# Editing an antibody against a Lysobacter DUF4279 protein

The target is a DUF4279 domain-containing protein from Lysobacter.

Target sequence: MHQGEVYFRIWGDGFDPDLVTERTGLLPTRVARRGHPTPRHSAWVLSSGKIEGELIDVYALSNGLVAQLAEHTGTLRALIQEHDLSAVLQVVLRFSKDPAISMPAVGFESFTVAFLAGIGASIDVDTYQAG

Starting antibody Fv, numbered sequentially along each chain: VH: EVQLQQSGPELVKPGASVKMSCKASGYDFIRHFMHWVKQKPGQGLEWIGYILAFDDYAKYNEKFKGKATLTSDKSSSTAYMELSSLASEDSAVYYCARFSLYHGEAYWGQGTLVTVSA VL: NIMMTQSPSSLAVSAGEKVTMSCKSSQSLLEKLLGKNSLAWYQQKPGQSPKLLIYWASTRESGVPDRFTGSGSGTDFTLTISSVQAEDLAVYYCHQYYTSHTFGGGTKLEIK

In silico complex, binder last:
């Protein structure tokens, strides 16, 4: 079985993640708040959740996140720029060693790419072999 | 329709504590910050802090750290504020409020009168 | 913290007169990329809770009469009532929500 997760993450030093929740009205999946000594950064994360299966549909997972986020493009762009934040659409895949299971396709719709570019976010894809 | 229903007036002695409630209805309680605001008789408004029921995280105005404690109960959609070590300067009306001003909304409870009397 | 100063502290006018009150912040409230100022105005009638009149400095809340106008930007903001009605007897507060929350000291409006 493959494992997969797609999440959107905003983070920064001294950043108050409650600003994202308040200004967008979106609840995060998780929040990290800067501590002393750890964690060093605060973060706001909206996740697809972890999926197990023979098929991991990265398009569907990323489309689902972007559908929630895109109506808030202006607000997200303002937050990221005004607070000097970083943003990423993160894909995490753990591949099955079973040769009978096809590898998942990894790709993004033009709408997703346009949204991420509009807020100055990057895409990052981490791949691992299970086991 | 959004409504914030606060608990009734309190008459308390100096040095005691009081816990008041704010019951929310008409919206998803866990999605929105609940703010608390103090108003002394004939005086202006002073922001105390907020709590988000989603993660029970509370943020306080420095002036009220150690004085106010904010909690919430998701199952009853109720926010609470406890005031400790009451003194005469704590006599005021205390409001709960939902500020969603990025979306053009602000809702206030009817206020809870706290009177600290020897 | 952002300090908020309202003036005058009180004023009295006759019904039908124009009223202007001021709110000043110690820092700019302008969200540069949004082009909006994070400032609200509230009306608090005697014995009542505050009621939102204006947000984003100049946007009227639904149901608020046209005689209420918010204006200004940056650090200087104004609430204007073009023709005061008897029902406008209240204290008016400004509220910044740019970072944290701060209210002005209020302007009490009385009708002669």
């Amino acid at each position: 079985m493959h494992q997969g997760e797609v999440y959107f993450r905003i983070w920064g030093d001294g950043f108050d993640p409650d600003l994202v929740t308040e200004r967008t009205g979106l609840l995060p999946t998780r929040v990290a708040r800067r501590g002393h000594p750890t964690p060093r950064h605060s973060a706001w994360v909206l996740s697809s959740g972890k999926i197990e299966g023979e098929l991991i549909d990265v398009y569907a997972l990323s489309n689902g996140l972007v559908a929630q986020l895109a109506e808030h493009t202006g607000t997200l762009r303002a937050l990221i720029q005004e607070h000097d934040l970083s943003a990423v659409l993160q894909v995490v895949l753990r591949f099955s060693k079973d040769p009978a299971i096809s590898m998942p396709a990894v790709g993004f719709e033009s709408f997703t790419v346009a949204f991420l570019a509009g807020i100055g976010a990057s895409i990052d894809v981490d791949t691992y072999q299970a086991g | 329709e959004v409504q914030l229903q606060q608990s009734g007036p309190e008459l308390v002695k100096p040095g005691a504590s009081v816990k008041m409630s704010c019951k929310a209805s008409g919206y998803d309680f866990i999605r929105h910050f609940m703010h608390w605001v103090k108003q002394k008789p004939g005086q202006g408004l002073e922001w105390i802090g907020y709590i988000l029921a989603f993660d029970d995280y509370a943020k306080y105005n420095e002036k009220f750290k150690g004085k106010a404690t904010l909690t919430s109960d998701k199952s009853s959609s109720t926010a609470y504020m406890e005031l400790s070590s009451l003194a005469s300067e704590d006599s005021a009306v205390y409001y709960c409020a939902r500020f969603s001003l990025y979306h053009g909304e602000a809702y206030w409870g009817q206020g809870t009168l706290v009177t600290v009397s020897a | 913290n952002i300090m908020m100063t309202q003036s005058p502290s009180s004023l009295a006018v006759s019904a039908g007169e124009k009223v202007t009150m001021s709110c000043k912040s110690s820092q700019s409230l302008l969200e540069k990329l949004l082009g909006k100022n994070s400032l609200a105005w509230y009306q608090q009638k005697p014995g009542q809770s505050p009621k939102l009149l204006i947000y984003w400095a100049s946007t009227r809340e639904s149901g608020v009469p046209d005689r209420f106008t918010g204006s200004g930007s940056g650090t200087d903001f104004t609430l204007t009532i073009s023709s005061v009605q008897a029902e406008d007897l209240a204290v008016y507060y400004c509220h910044q929500y740019y970072t944290s929350h701060t209210f002005g000291g209020g302007t009490k409006l009385e009708i002669k």

All structures and binding effects here are a prediction model's estimates, not measurements.

## Heavy tyrosine 102 to isoleucine

Q: Is the variant with heavy tyrosine 102 to isoleucine predicted to be the better binder?

A: No, it is predicted to be worse, so the starting design remains the template, the best design so far. In CDR-H3, heavy Tyr102 rests against target Arg23 and hydrogen-bonds to it. Isoleucine keeps the contact but has no polar group for the bond. Elsewhere, the backbone of light Tyr97 gains a hydrogen bond to target Arg23, while heavy Arg31 loses its bond to the backbone of target Gly25.

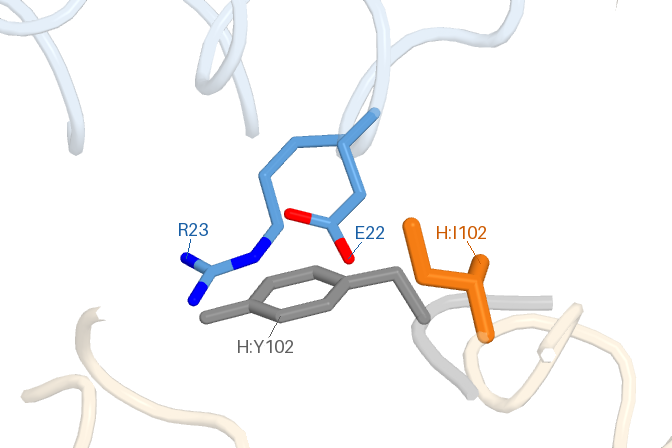
Heavy tyrosine 102 (gray) to isoleucine (orange), with target Glu22 and Arg23 in blue. Dashes in these pictures mark polar contacts in a single prediction; the text counts only contacts that most of the models share.

## Heavy tyrosine 57 to leucine

Q: Is heavy tyrosine 57 to leucine predicted to strengthen binding?

A: No, predicted binding is far weaker. Heavy Tyr57, in CDR-H2, lies against Arg33 in a target loop. With leucine, the antibody cannot be placed reliably. A ring may suit arginine's flat, charged end better than a branched side chain does.

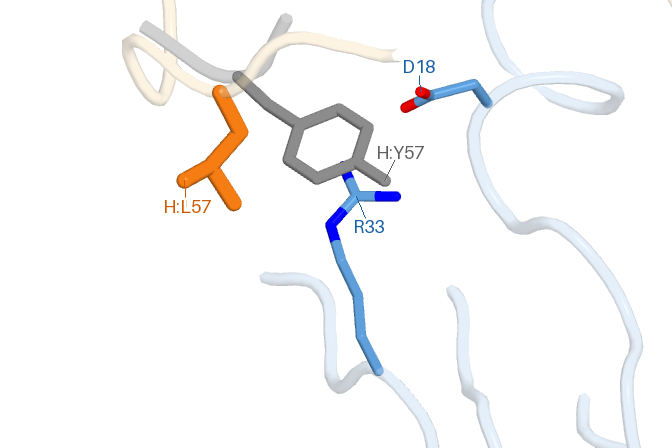
Heavy tyrosine 57 to leucine, with target Asp18 and Arg33.

## Heavy arginine 31 to asparagine

Q: Is the variant with heavy arginine 31 to asparagine expected to bind worse than the template?

A: Yes, far worse in the prediction. Heavy Arg31, in CDR-H1, touches target Leu27 as well as bonding to the target's Gly25 backbone. Asparagine may be too short to reach this loop, though there is no dependable complex to confirm that.

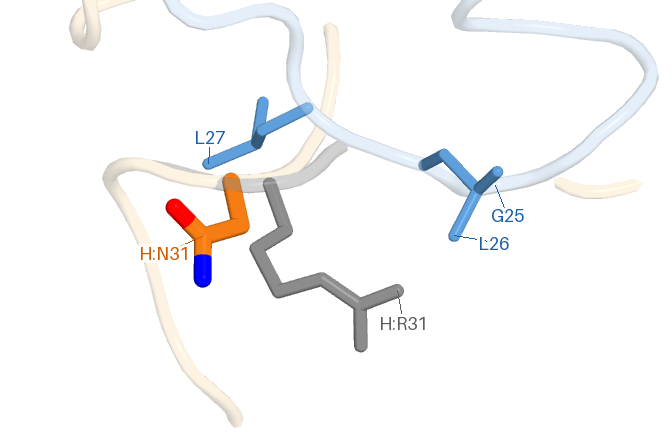
Heavy arginine 31 to asparagine, with target Gly25, Leu26 and Leu27.

## Heavy leucine 52 to isoleucine and heavy tyrosine 102 to glutamine

Q: Are heavy leucine 52 to isoleucine and heavy tyrosine 102 to glutamine predicted to make a better binder?

A: No, the variant is predicted to be much worse. Heavy position 52, in CDR-H2, goes from grazing target Thr21 to grazing target Leu27. Heavy Gln102 meets target Arg23 without tyrosine's hydrogen bond. Light Leu34 gains contact with target Thr75, and heavy Arg31 again loses its bond to target Gly25. The lost bonds may matter, but the two edits' effects cannot be separated.

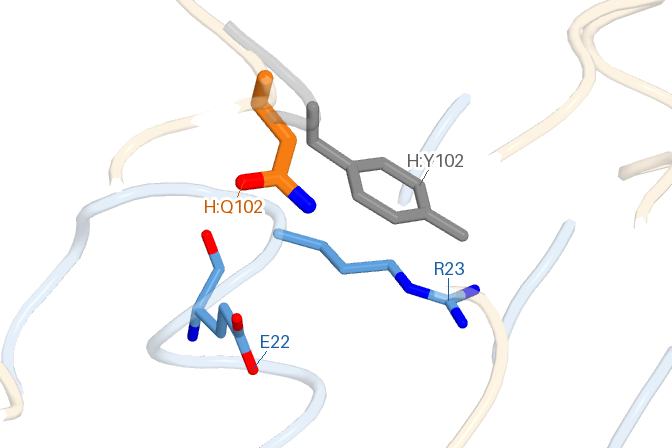
Heavy tyrosine 102 to glutamine, with target Glu22 and Arg23.

## Heavy tyrosine 57 to tryptophan

Q: Is the variant with heavy tyrosine 57 to tryptophan predicted to bind more strongly?

A: No, it is predicted to bind more weakly. Tryptophan lies against target Arg33 as tyrosine does, so the contacts do not explain the drop. Its larger ring system may fit less comfortably.

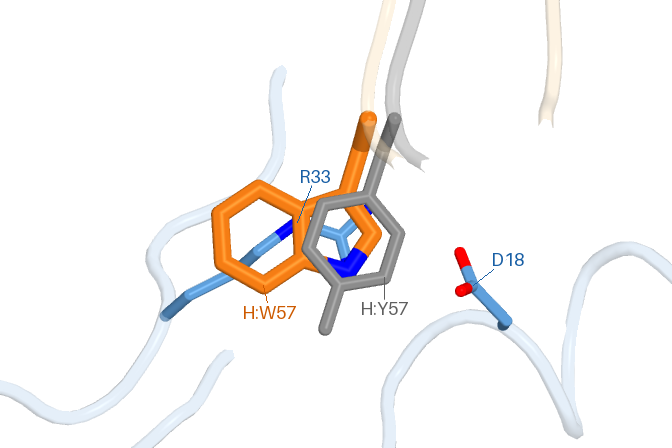
Heavy tyrosine 57 to tryptophan, with target Asp18 and Arg33.

## Heavy phenylalanine 33 to serine and light tyrosine 98 to tryptophan

Q: Do heavy phenylalanine 33 to serine and light tyrosine 98 to tryptophan worsen predicted binding?

A: Yes, the prediction is far worse. In the template, heavy Phe33 in CDR-H1 covers Asp18, Thr21 and Glu22 on a target helix, and the backbone of light Tyr98 in CDR-L3 hydrogen-bonds to target Arg23. The variant has no trustworthy placement. Serine probably leaves the helix uncovered, but either edit could be responsible.

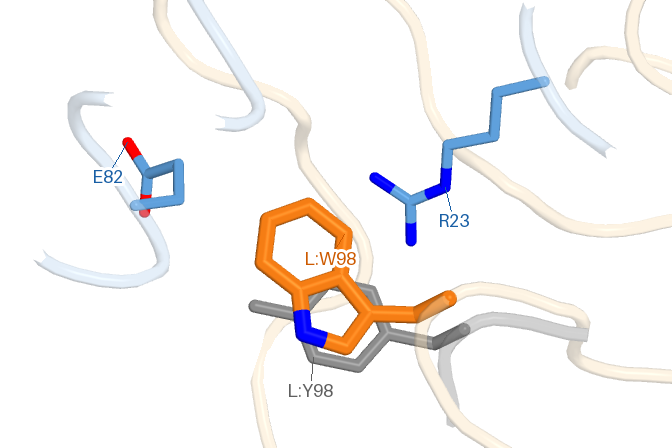
Light tyrosine 98 to tryptophan, with target Arg23 and Glu82.

## Heavy tyrosine 57 to alanine

Q: Is the variant with heavy tyrosine 57 to alanine predicted to be the better binder?

A: No, it is predicted to be far worse. Alanine removes the ring that meets target Arg33, and the model finds no convincing complex. As with leucine, this suggests that the ring matters.

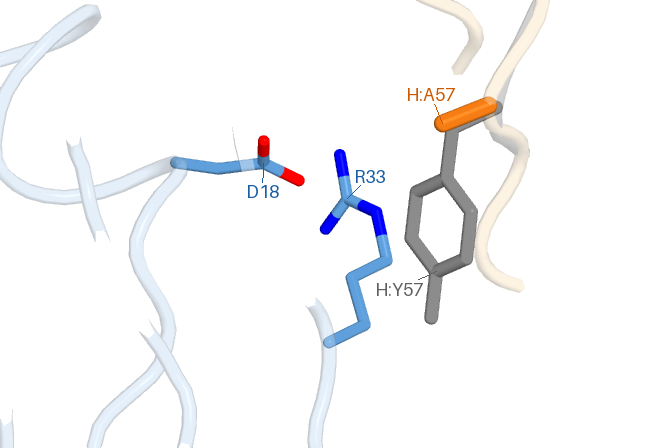
Heavy tyrosine 57 to alanine, with target Asp18 and Arg33.

## Heavy tyrosine 57 to histidine

Q: Is heavy tyrosine 57 to histidine predicted to strengthen binding?

A: Yes, predicted binding is stronger, and this variant becomes the template. Histidine keeps the contact with target Arg33 and adds a hydrogen bond to it. A compact aromatic ring with a nitrogen that can accept a bond seems to offer what leucine, alanine and tryptophan cannot.

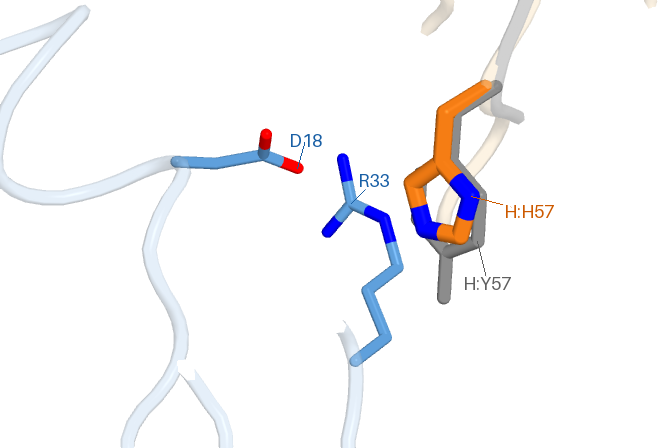
Heavy tyrosine 57 to histidine, with target Asp18 and Arg33.

## Heavy phenylalanine 33 to tyrosine and light leucine 34 to aspartate

Q: Is the variant with heavy phenylalanine 33 to tyrosine and light leucine 34 to aspartate expected to bind worse?

A: Yes, it is expected to bind much worse, and its position on the target is uncertain. Tyrosine adds a hydroxyl where heavy Phe33 meets the target helix. Aspartate puts a charge where light Leu34, in CDR-L1, touches target Gly74 and Ala78. Burying either polar group could be costly.

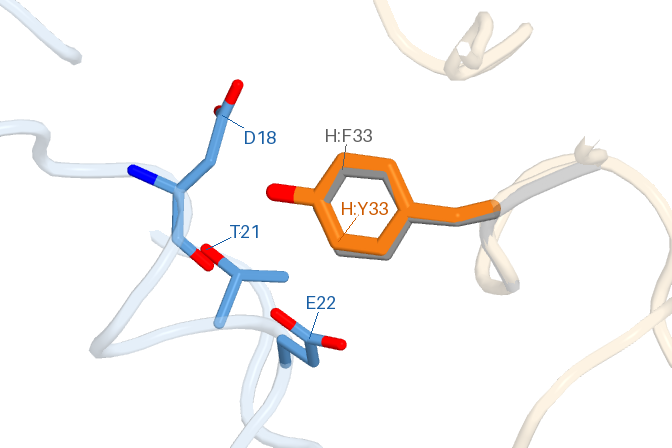
Heavy phenylalanine 33 to tyrosine, overlaid on the template's pose, with target Asp18, Thr21 and Glu22.

## Heavy arginine 31 to tryptophan

Q: Is heavy arginine 31 to tryptophan predicted to make a better binder?

A: No, it is predicted to be far worse. In this template, heavy Arg31 touches target Leu27 without the earlier backbone bond. Tryptophan might seem a natural partner for leucine, yet no reliable complex emerges. Its rigid bulk may not fit where flexible arginine does.

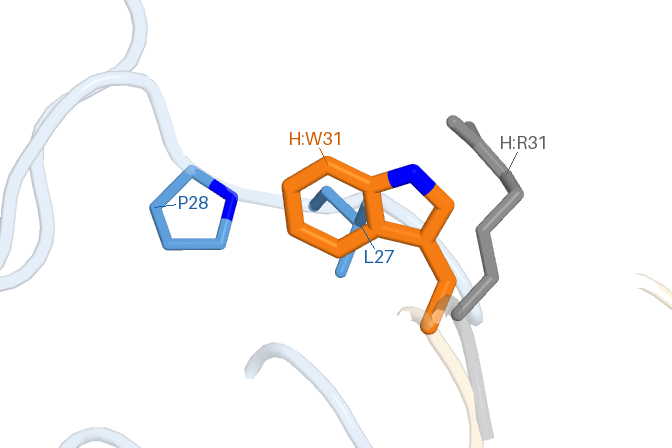
Heavy arginine 31 to tryptophan, overlaid on the template's pose, with target Leu27 and Pro28.

## Heavy phenylalanine 33 to aspartate

Q: Is the variant with heavy phenylalanine 33 to aspartate predicted to bind more strongly?

A: No, predicted binding is far weaker, with no credible placement. The edit removes the ring covering target Asp18, Thr21 and Glu22 and brings a negative charge to an acidic patch. Lost packing and repulsion are both likely causes.

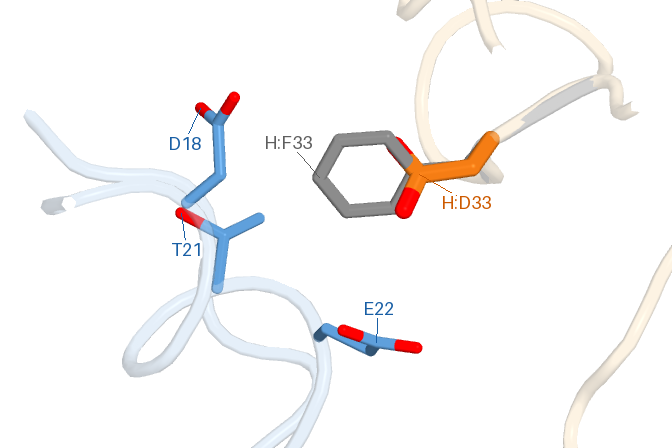
Heavy phenylalanine 33 to aspartate, overlaid on the template's pose, with target Asp18, Thr21 and Glu22.

## Light leucine 33 to glutamate

Q: Does light leucine 33 to glutamate worsen predicted binding?

A: No, the predictions are comparable, and the template keeps leucine. Light Leu33, in CDR-L1, lies along Arg77, Ala78 and Gln81 on another target helix. Glutamate preserves these contacts and adds a salt bridge to target Arg77. The cost of drawing a charge out of water may cancel that gain.

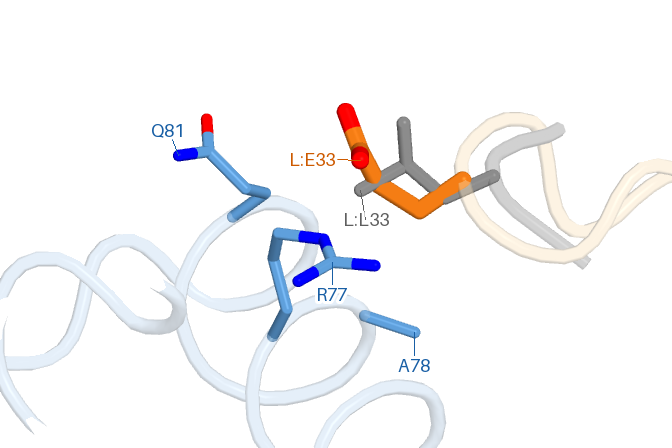
Light leucine 33 to glutamate, with target Arg77, Ala78 and Gln81.

## Heavy arginine 31 to histidine and light tyrosine 98 to phenylalanine

Q: Are heavy arginine 31 to histidine and light tyrosine 98 to phenylalanine predicted to make a better binder?

A: No, the variant is predicted to be worse. Heavy His31 still touches target Leu27. In this template, light Tyr98 contacts target Glu82 and hydrogen-bonds to it. Phenylalanine, lacking the hydroxyl, loses both interactions and keeps only the backbone bond to target Arg23. That loss may contribute, but so may the heavy edit.

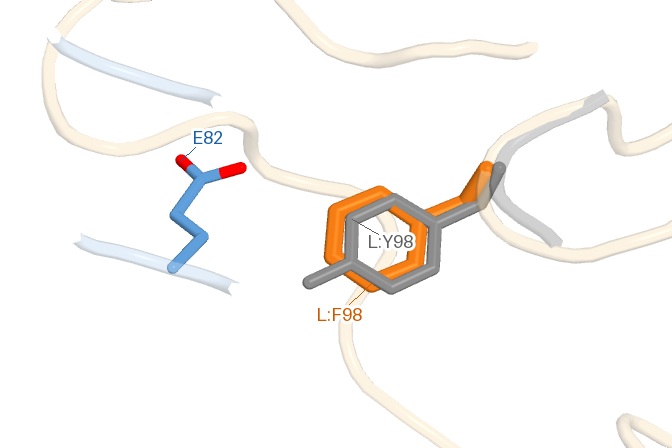
Light tyrosine 98 to phenylalanine, with target Glu82.

## Heavy histidine 103 to phenylalanine and light tyrosine 98 to arginine

Q: Are heavy histidine 103 to phenylalanine and light tyrosine 98 to arginine predicted to strengthen binding?

A: Yes, predicted binding is stronger, and both edits enter the template. Heavy His103, in CDR-H3, only brushes target Arg23 and Thr24, whereas phenylalanine settles against them and target Gly25. Light Arg98 keeps the backbone bond to target Arg23 and replaces the hydrogen bond to target Glu82 with a salt bridge. The gain could come from packing, charge pairing or both.

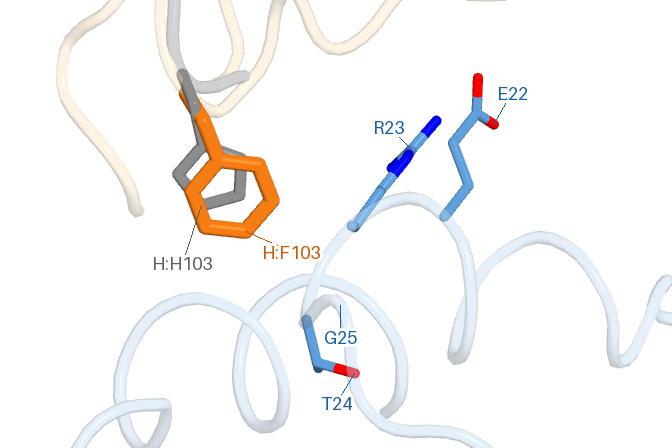
Heavy histidine 103 to phenylalanine, with target Glu22 through Gly25.

## Heavy phenylalanine 103 to glutamine

Q: Is the variant with heavy phenylalanine 103 to glutamine expected to bind worse than the template?

A: No, it is predicted to bind better and becomes the template. Glutamine trades the ring's packing for hydrogen bonds to the backbone of target Glu22 and Arg23. These lie near the end of a helix, where carbonyls often lack partners, which may explain why an amide suits the site.

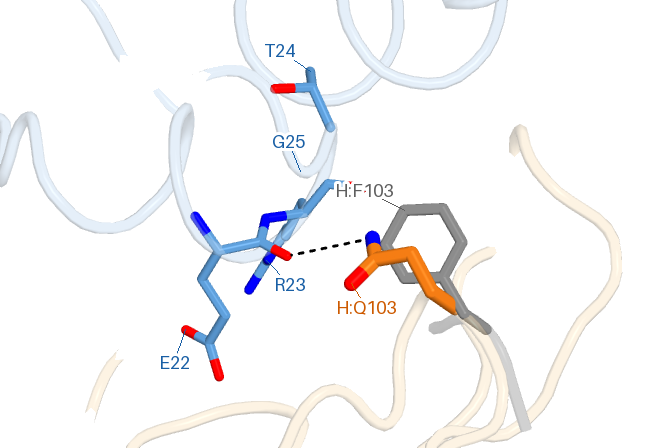
Heavy phenylalanine 103 to glutamine, with target Glu22 through Gly25.

## Heavy arginine 31 to tyrosine

Q: Is heavy arginine 31 to tyrosine predicted to make a better binder?

A: No, it is predicted to be worse, so arginine stays. Both side chains rest against target Leu27, leaving the difference unexplained by contacts. Arginine's flexible reach or its charge may help.

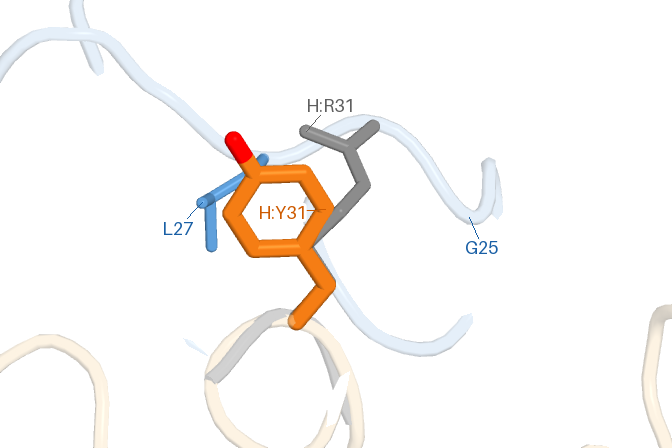
Heavy arginine 31 to tyrosine, with target Gly25 and Leu27.

## What this target wants from a binder

The best design carries heavy tyrosine 57 to histidine, heavy histidine 103 to glutamine and light tyrosine 98 to arginine. It is predicted to bind far better than the start, and its interface is modelled with confidence.

Final sequence: VH: EVQLQQSGPELVKPGASVKMSCKASGYDFIRHFMHWVKQKPGQGLEWIGYILAFDDHAKYNEKFKGKATLTSDKSSSTAYMELSSLASEDSAVYYCARFSLYQGEAYWGQGTLVTVSA VL: NIMMTQSPSSLAVSAGEKVTMSCKSSQSLLEKLLGKNSLAWYQQKPGQSPKLLIYWASTRESGVPDRFTGSGSGTDFTLTISSVQAEDLAVYYCHQYRTSHTFGGGTKLEIK

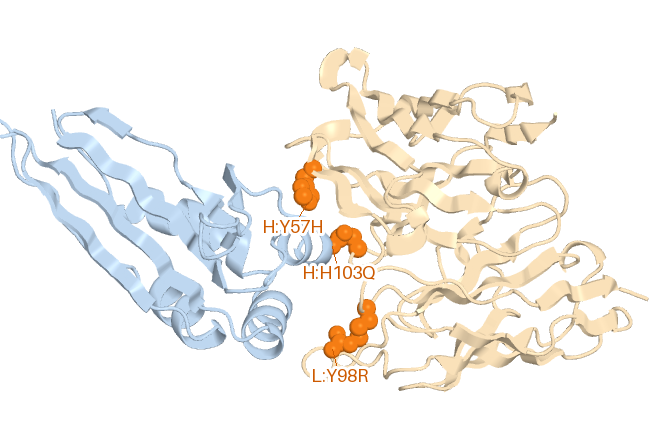
The final complex, with the target pale blue, the antibody pale orange and the side chains that differ from the start as orange spheres.

Along the target helix containing Asp18 and Arg23, the predictions favor a nonpolar ring at heavy Phe33, a hydrogen bond from heavy Tyr102 to target Arg23, and an amide at heavy Gln103 to bond with the target backbone. Beside this helix, they favor the small polar ring of heavy His57 against target Arg33, and long, flexible heavy Arg31 against target Leu27. Target Glu82 appears to suit a polar or positive partner such as light Arg98, although that position changes only alongside other edits.

The modelled interface also pairs heavy Tyr50 with target Asp18, and heavy Phe54 with target Leu27 and Pro28. Salt bridges join heavy Asp55, heavy Lys59 and light Glu31 to target Arg33, Asp16 and Arg23, respectively. No variant tests these antibody positions.

The predictions disfavor a negative charge at heavy 33, a nonaromatic or oversized side chain at heavy 57, and every tested variant that replaces heavy Arg31 or heavy Tyr102. An extra salt bridge, as at light 33, need not improve predicted binding.